Q: The target is an SRPBCC family protein from Mycobacteriales.

Target sequence: MSKVAVSTELPISAEAAWRLAQKPEMFEYVLAPIIRMTGLDLPERLEAGASGTARMWMFGVIPAWKHHMTVVRLEPTEIYTNEHGGLVRVWNHRLTFTPLGDNRCRYTDEIEIEDGWRALGLRQFVTFLFRHRQRRWRTFAGIIAD

Starting binder: NASGLSKETRKELKKRLKKLKKEYGVKSNFNKLDELLFEALAARADLSVEEIVEKQKEFMEVIR

Computed backbone of the complex, before any changes:
């Protein structure tokens, strides 16, 4: 198991970010254009135990994998999921939102991946991907806030 | 909060934004995210209709 952790600050409250993170629309937006997500079948309202799948496409055109996810924990300011598909057999993702005031928060992605013989390359890709996701988050939250 | 704009104003604003999306050539499946952004902006009592439109246009540039 390798662990990747990346953080950023968002100009919206921790509660607002936590609610946004549960919206399927955000999933596709934050991955684009590196990964396009199609066919997501999660329940509209998430709760612990919810599960679903989606088809992932690299750079919009290369069919890559079928991604499976289960919401394990959905608590105020925390979302924890177990996922699998594609290059990784086990993919655990924790999102946390730490208040930094009324209209600001720290958003942290922690990702645990099963790292076989591809550990270094996979870890670098995941780091890149989640830094990209966090840039997209800052853009969207910035539009809301500003 | 939903009481920040009148029901009629919200309806007209949504029509306007739908037209702008067509003009911008938004080809992505982010339509539901546009609705989410609209509701977040409309809940801010300090934004005028024109400010909401400008923020929506900024997002259209991000996703087009």
């Amino acid at each position: 198991m390798s662990k990747v952790a990346v953080s950023t600050e968002l100009p919206i409250s921790a509660e607002a970010a936590w609610r946004l993170a549960q919206k399927p629309e955000m999933f596709e937006y934050v991955l684009a254009p590196i990964i396009r997500m199609t066919g997501l079948d999660l329940p509209e309202r998430l709760e612990a135990g919810a599960s679903g799948t989606a088809r992932m496409w690299m750079f919009g055109v290369i069919p890559a994998w079928k991604h499976h996810m289960t919401v394990v924990r959905l608590e105020p300011t925390e979302i924890y999921t177990n996922e699998h598909g594609g290059l990784v057999r086990v993919w655990n993702h924790r999102l946390t939102f730490t208040p930094l005031g009324d209209n600001r928060c720290r958003y942290t992605d922690e990702i645990e991946i099963e790292d076989g013989w591809r550990a270094l390359g996979l870890r670098q890709f995941v780091t890149f991907l989640f830094r990209h996701r966090q840039r997209r988050w800052r853009t969207f939250a910035g539009i809301i806030a500003d | 909060n939903a009481s920040g704009l009148s029901k009629e104003t919200r309806k007209e604003l949504k029509k306007r934004l739908k037209k702008l999306k067509k003009e911008y050539g938004v080809k992505s499946n982010f339509n539901k995210l546009d609705e989410l952004l609209f509701e977040a902006l409309a809940a801010r009592a300090d934004l005028s209709v024109e400010e909401i439109v400008e923020k929506q246009k900024e997002f259209m540039e991000v996703i087009r």

A: Every effect on binding here is a prediction drawn from modeled structures, with nothing measured.

Q: Does the binder edit M60I weaken or strengthen association with the target?

A: It weakens it in the prediction. Neither side chain at this helix 3 position steadily touches the target. Elsewhere, binder F30 loses contact with target E28, and binder L37 with target I143, suggesting an indirect effect.

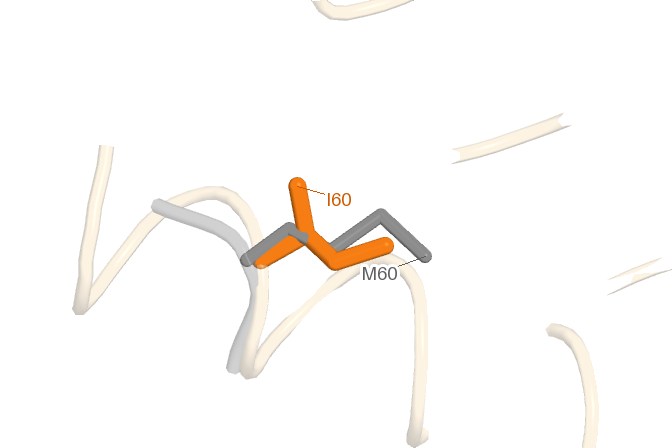
M60I, with the old side chain gray and the new orange; target residues, otherwise blue, are too distant to be drawn. Each close-up shows one of several predicted models, with close polar atoms joined by dashes; the description keeps to bonds found in a majority of the models.

Q: If I introduce N1S, does binding go down?

A: No, predicted binding holds about steady. Neither residue at this loop position makes lasting target contact, and the starting design stays.

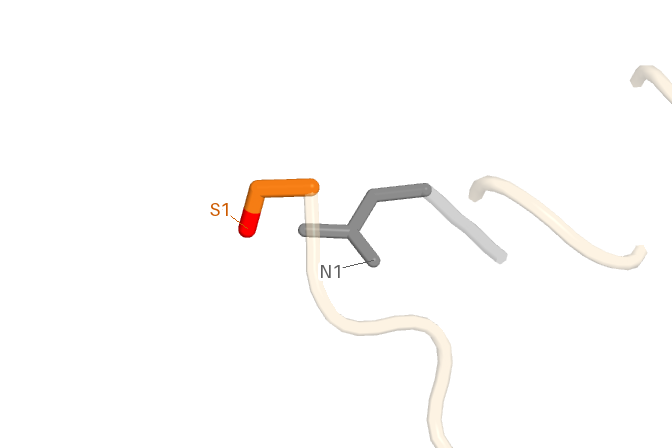
N1S, with no target residue near enough to draw.

Q: Can A40G with E58N be regarded as beneficial?

A: No, the pair is predicted to be very detrimental, and no reliable pose emerges. Binder A40 originally rests against target I144, and binder E58 against target I143. Glycine removes a methyl group and may loosen helix 2, but either edit could be responsible.

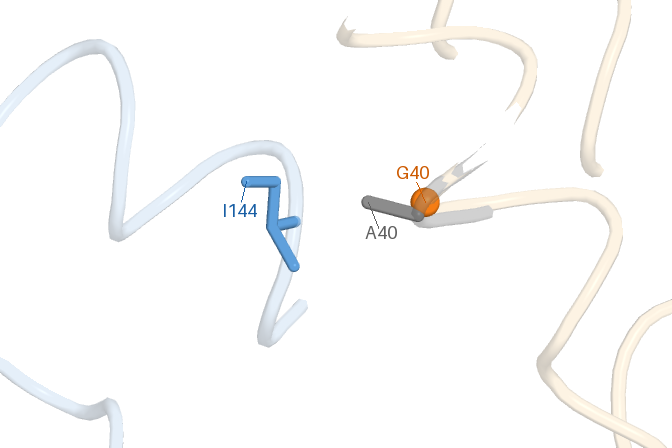
A40G beside target I144.

Q: With K32R, L36Y and V62I, does the binder hold more tightly or more loosely?

A: More tightly, as modeled, so all three carry forward. In helix 2, Y36 keeps leucine's contacts with target L20 and K23 and also reaches F140 and I144, while binder L37 gains target I144. Binder R32 still touches target E25, and binder I62 keeps target T139 but loses Y29. The larger ring plausibly covers more hydrophobic surface, though its contribution is not isolated.

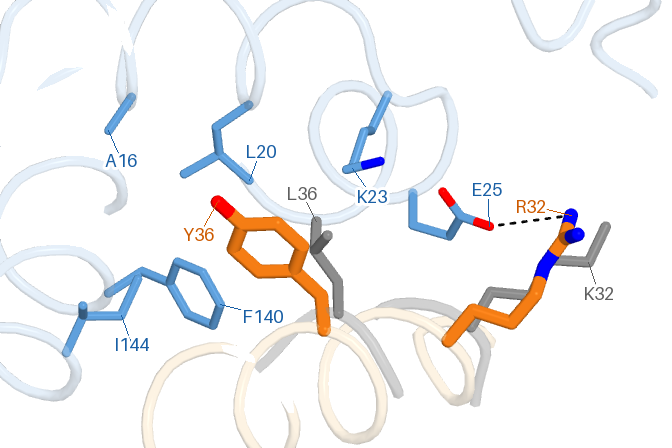
L36Y and K32R among target L20, K23, E25, F140 and I144.

Q: How does a variant with Y36I, L37K and R44E compare with the best design so far?

A: Its predicted affinity falls far short, and its placement is uncertain. The edits remove the ring, put a charge where binder L37 meets target F140, I143 and I144, and replace an arginine that hydrogen-bonds to the target backbone at I144, A145 and D146. Any of these could hurt.

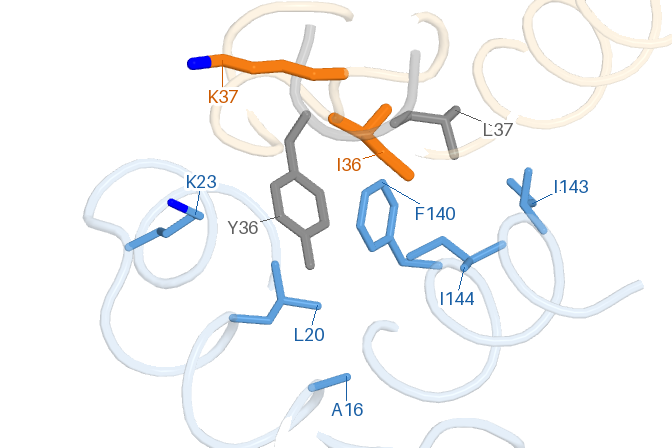
L37K and Y36I laid onto the earlier pose, near target L20, K23, F140, I143 and I144.

Q: Does L41Y weaken or strengthen the association?

A: It weakens it greatly in the prediction, leaving no dependable pose. Binder L41 in helix 2 lies against target I144, where there may be too little room for tyrosine.

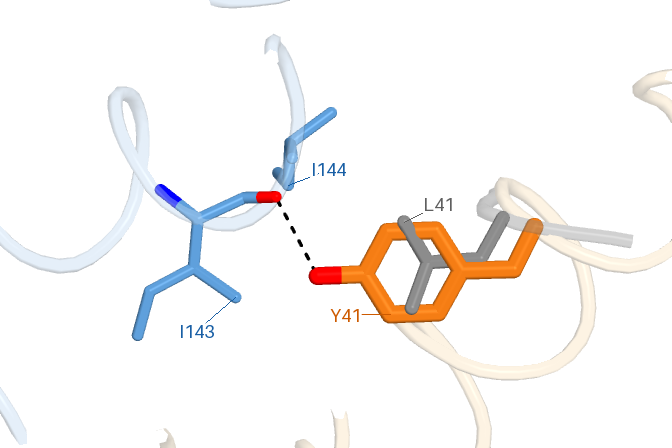
L41Y beside target I143 and I144.

Q: If I introduce R32Q, does binding go down?

A: No, predicted binding goes up, and Q32 is kept. Arginine simply rests against target E25. Glutamine retains that contact, adds backbone-mediated hydrogen bonds with E25 and touches target E44. A shorter, neutral side chain may let the start of helix 2 settle more snugly.

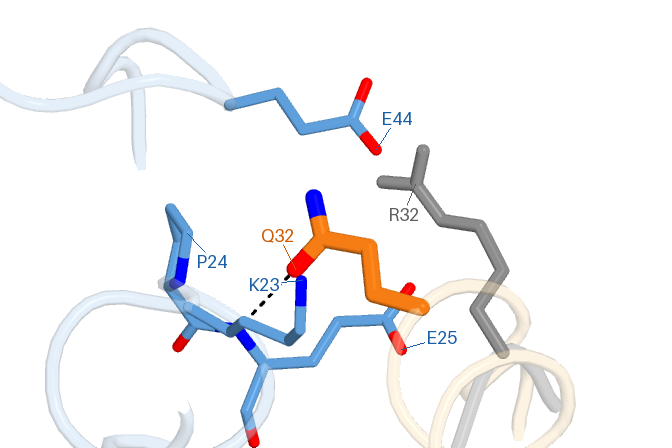
R32Q with target K23, P24, E25 and E44.

Q: Are E58F and F59I together beneficial?

A: No, they are computed to be highly detrimental, with no trustworthy pose. Beforehand, binder E58 touches target I143, and binder F59 spans target Y29, F140 and I143. Isoleucine may fill that aromatic patch poorly, though the two edits cannot be separated.

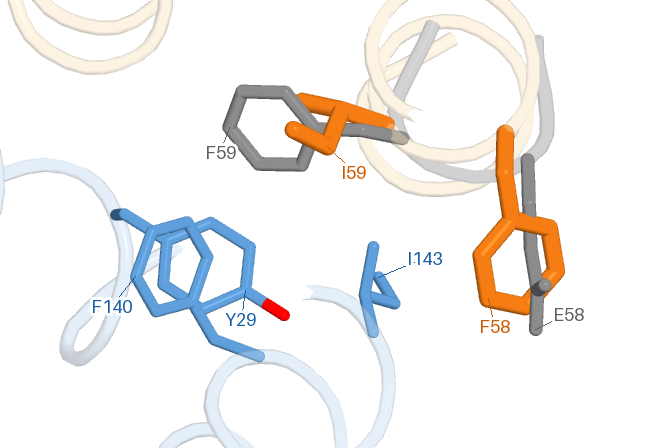
F59I and E58F near target Y29, F140 and I143.

Q: Does the R44H variant bind more tightly or more loosely?

A: Far more loosely, by prediction, and it cannot be placed with confidence. From its loop, binder R44 hydrogen-bonds to the backbone of target I144, A145 and D146, at the end of a helix. Histidine probably lacks the reach and steady positive charge that suit exposed carbonyls there.

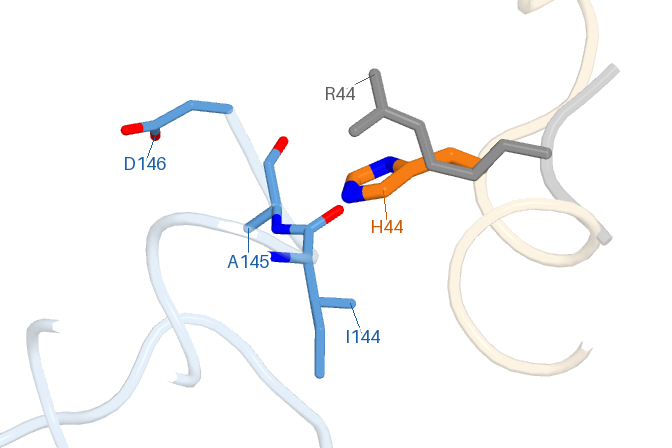
R44H laid onto the earlier pose, beside target I144, A145 and D146.

Q: How does N29R with L37M compare with the best design so far?

A: It outperforms it in predicted affinity, and both edits carry forward. Binder N29 only grazes target E25, and R29 has no stable contact. Binder M37 meets target F140, I143 and I144 just as leucine does. Flexible methionine may fit better, but the contacts do not explain the gain.

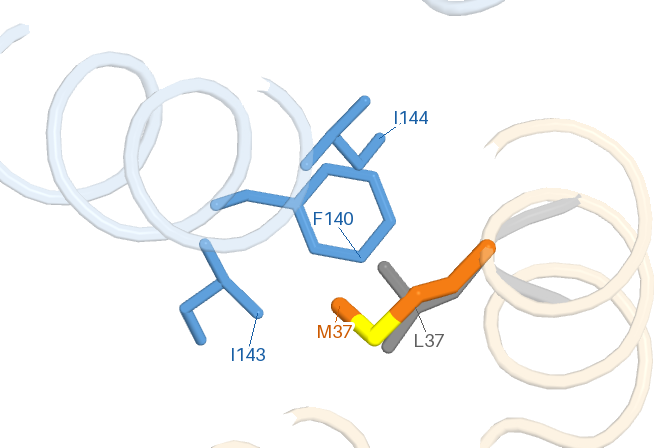
L37M against target F140, I143 and I144.

Q: Do L33M, A40V and E58P weaken or strengthen the association?

A: They weaken it sharply in the model. Binder M33 still lies against target E25, M26, Y29 and F140 but lacks leucine's backbone hydrogen bond to E25. Binder V40 keeps target I144, whereas binder P58 only brushes target I143, and binder K55 loses its hold on that residue. Proline may distort helix 3, although the other edits could contribute.

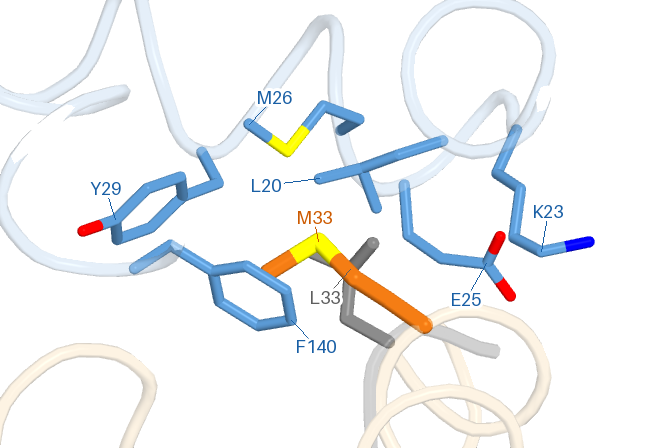
L33M among target E25, M26, Y29 and F140.

Q: If I introduce Y36F, K55Q and E58D, does binding go down?

A: Yes, predicted binding drops steeply, with no reliable pose. Binder Y36 loses its hydroxyl, and binder E58 is shortened beside target I143. The binder also gives up K55, which hydrogen-bonds to the backbone of target I143 and D146. Each edit's share is unknown.

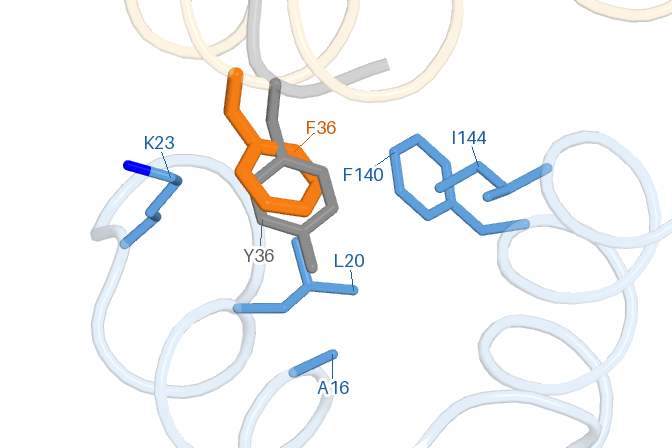
Y36F laid onto the earlier pose, near target L20, K23, F140 and I144.

Q: Can R44S, K55M and F59M be regarded as beneficial?

A: No, the prediction is strongly unfavorable, and the pose is unresolved. Both basic side chains that grip the target's C-terminal backbone disappear, along with the ring against target Y29, F140 and I143. These losses plausibly compound.

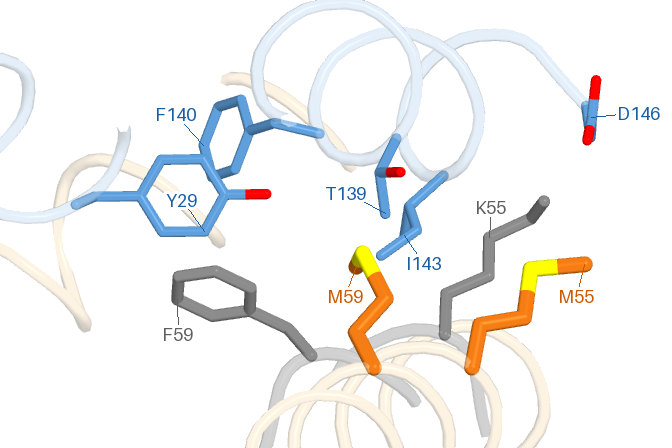
F59M and K55M laid onto the earlier pose, near target Y29, T139, F140, I143 and D146.

Q: With L33V, M37I and K55E, is binding tighter or looser?

A: Much looser, as computed, and the pose changes. Binder V33 keeps only target Y29 and F140, while binder I37 leaves the hydrophobic patch for target E25. Binder E55 lacks lysine's hydrogen bonds and lands near the like-charged target E44. Charge reversal and beta-branching in helix 2 may both disfavor the earlier arrangement.

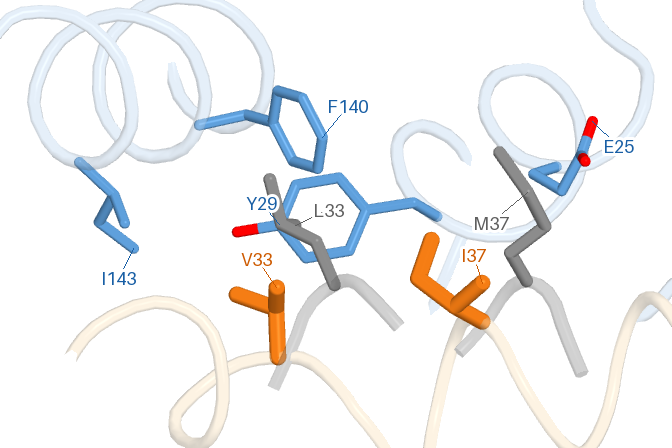
L33V and M37I, with the old binder laid onto the new pose, near target E25, Y29, F140 and I143.

Q: How does K55P compare with the best design so far?

A: It falls far short in predicted affinity, with no credible pose. Proline cannot donate lysine's hydrogen bonds to target I143 and D146, and it may also kink helix 3.

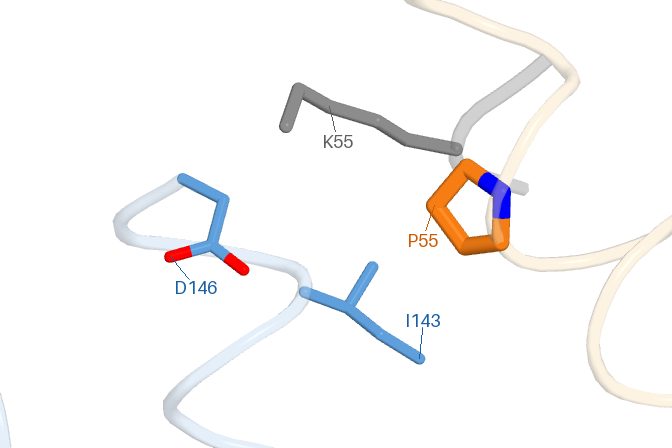
K55P laid onto the earlier pose, beside target I143 and D146.

Q: Does Q32R weaken or strengthen the association?

A: It weakens it in the prediction. Binder R32 forms salt bridges with target E25 and E44, and binder R29 with target E28. However, glutamine's hydrogen bond to target E44 goes, and target E25 loses both its hydrogen bonds with the binder backbone at positions 31 and 32 and its contact with binder F30. Close backbone seating seems to matter more here than charge pairing.

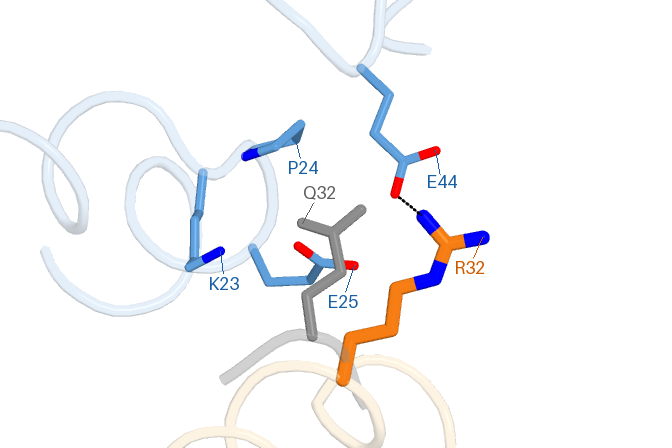
Q32R with target K23, P24, E25 and E44.

Q: If I combine Q32R with L33I, does binding go down?

A: Yes, modeled binding drops heavily. Both positions keep their packing but lose their backbone hydrogen bonds to target E25, and the bond to target E44 also goes. Binder Y36 gains target E25, but binder F30 loses target E25, E28 and Y29. Since Q32R alone costs less, branched isoleucine probably disturbs the helix start further.

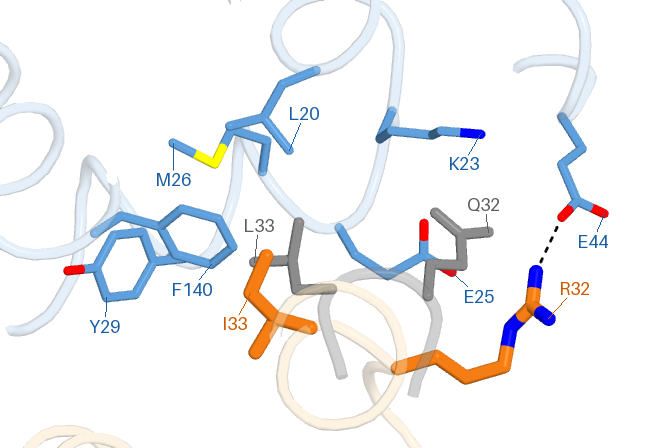
L33I and Q32R among target E25, M26, Y29, E44 and F140.

Q: Is K55Y beneficial for engaging the target?

A: No, it is predicted to be very detrimental. Tyrosine still touches target I143 but loses the hydrogen bonds to the backbone of I143 and D146. Binder R44 gains packing against target D146, yet target I144 loses its bond to R44 and its contact with binder L41. Packing apparently cannot replace lysine's charged tip.

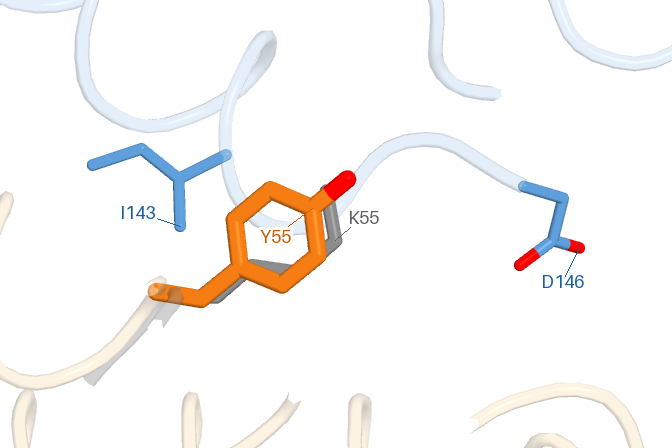
K55Y beside target I143 and D146.

Q: Which design is best overall?

A: The one carrying N29R, K32Q, L36Y, L37M and V62I. It is predicted to bind far better than the start, with a confidently modeled interface.

Final sequence: NASGLSKETRKELKKRLKKLKKEYGVKSRFNQLDEYMFEALAARADLSVEEIVEKQKEFMEIIR

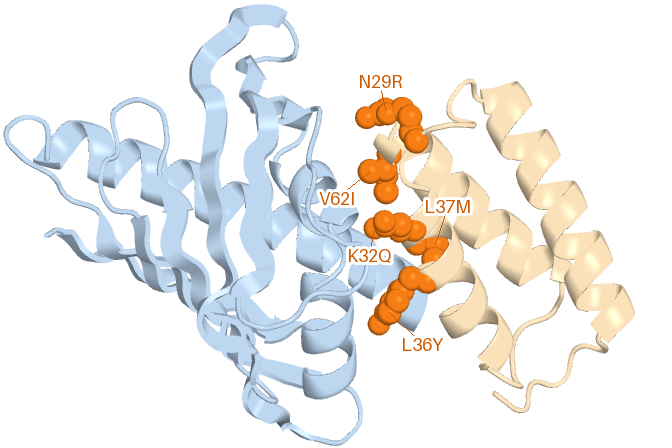
The final complex, with the target pale blue, the binder pale orange and side chains that differ from the start as orange spheres.

Q: What does this target want from a binder?

A: The predictions favor hydrophobic cover over target Y29, F140, I143 and I144. The binder supplies leucine at 33 and 41, aromatic rings at 36 and 59, methionine at 37 and a small alanine at 40, though most of these are tested only in combined edits.

They also favor hydrogen bonds at both edges of that patch. Long, basic R44 and K55 on the binder engage the target's C-terminal backbone, while neutral Q32 appears to help the binder backbone at 31 to 33 meet target E25. They argue against arginine at 32 despite its possible salt bridges, beta-branching at 33, a bulky ring at 41, proline in helix 3, and replacing R44 or K55.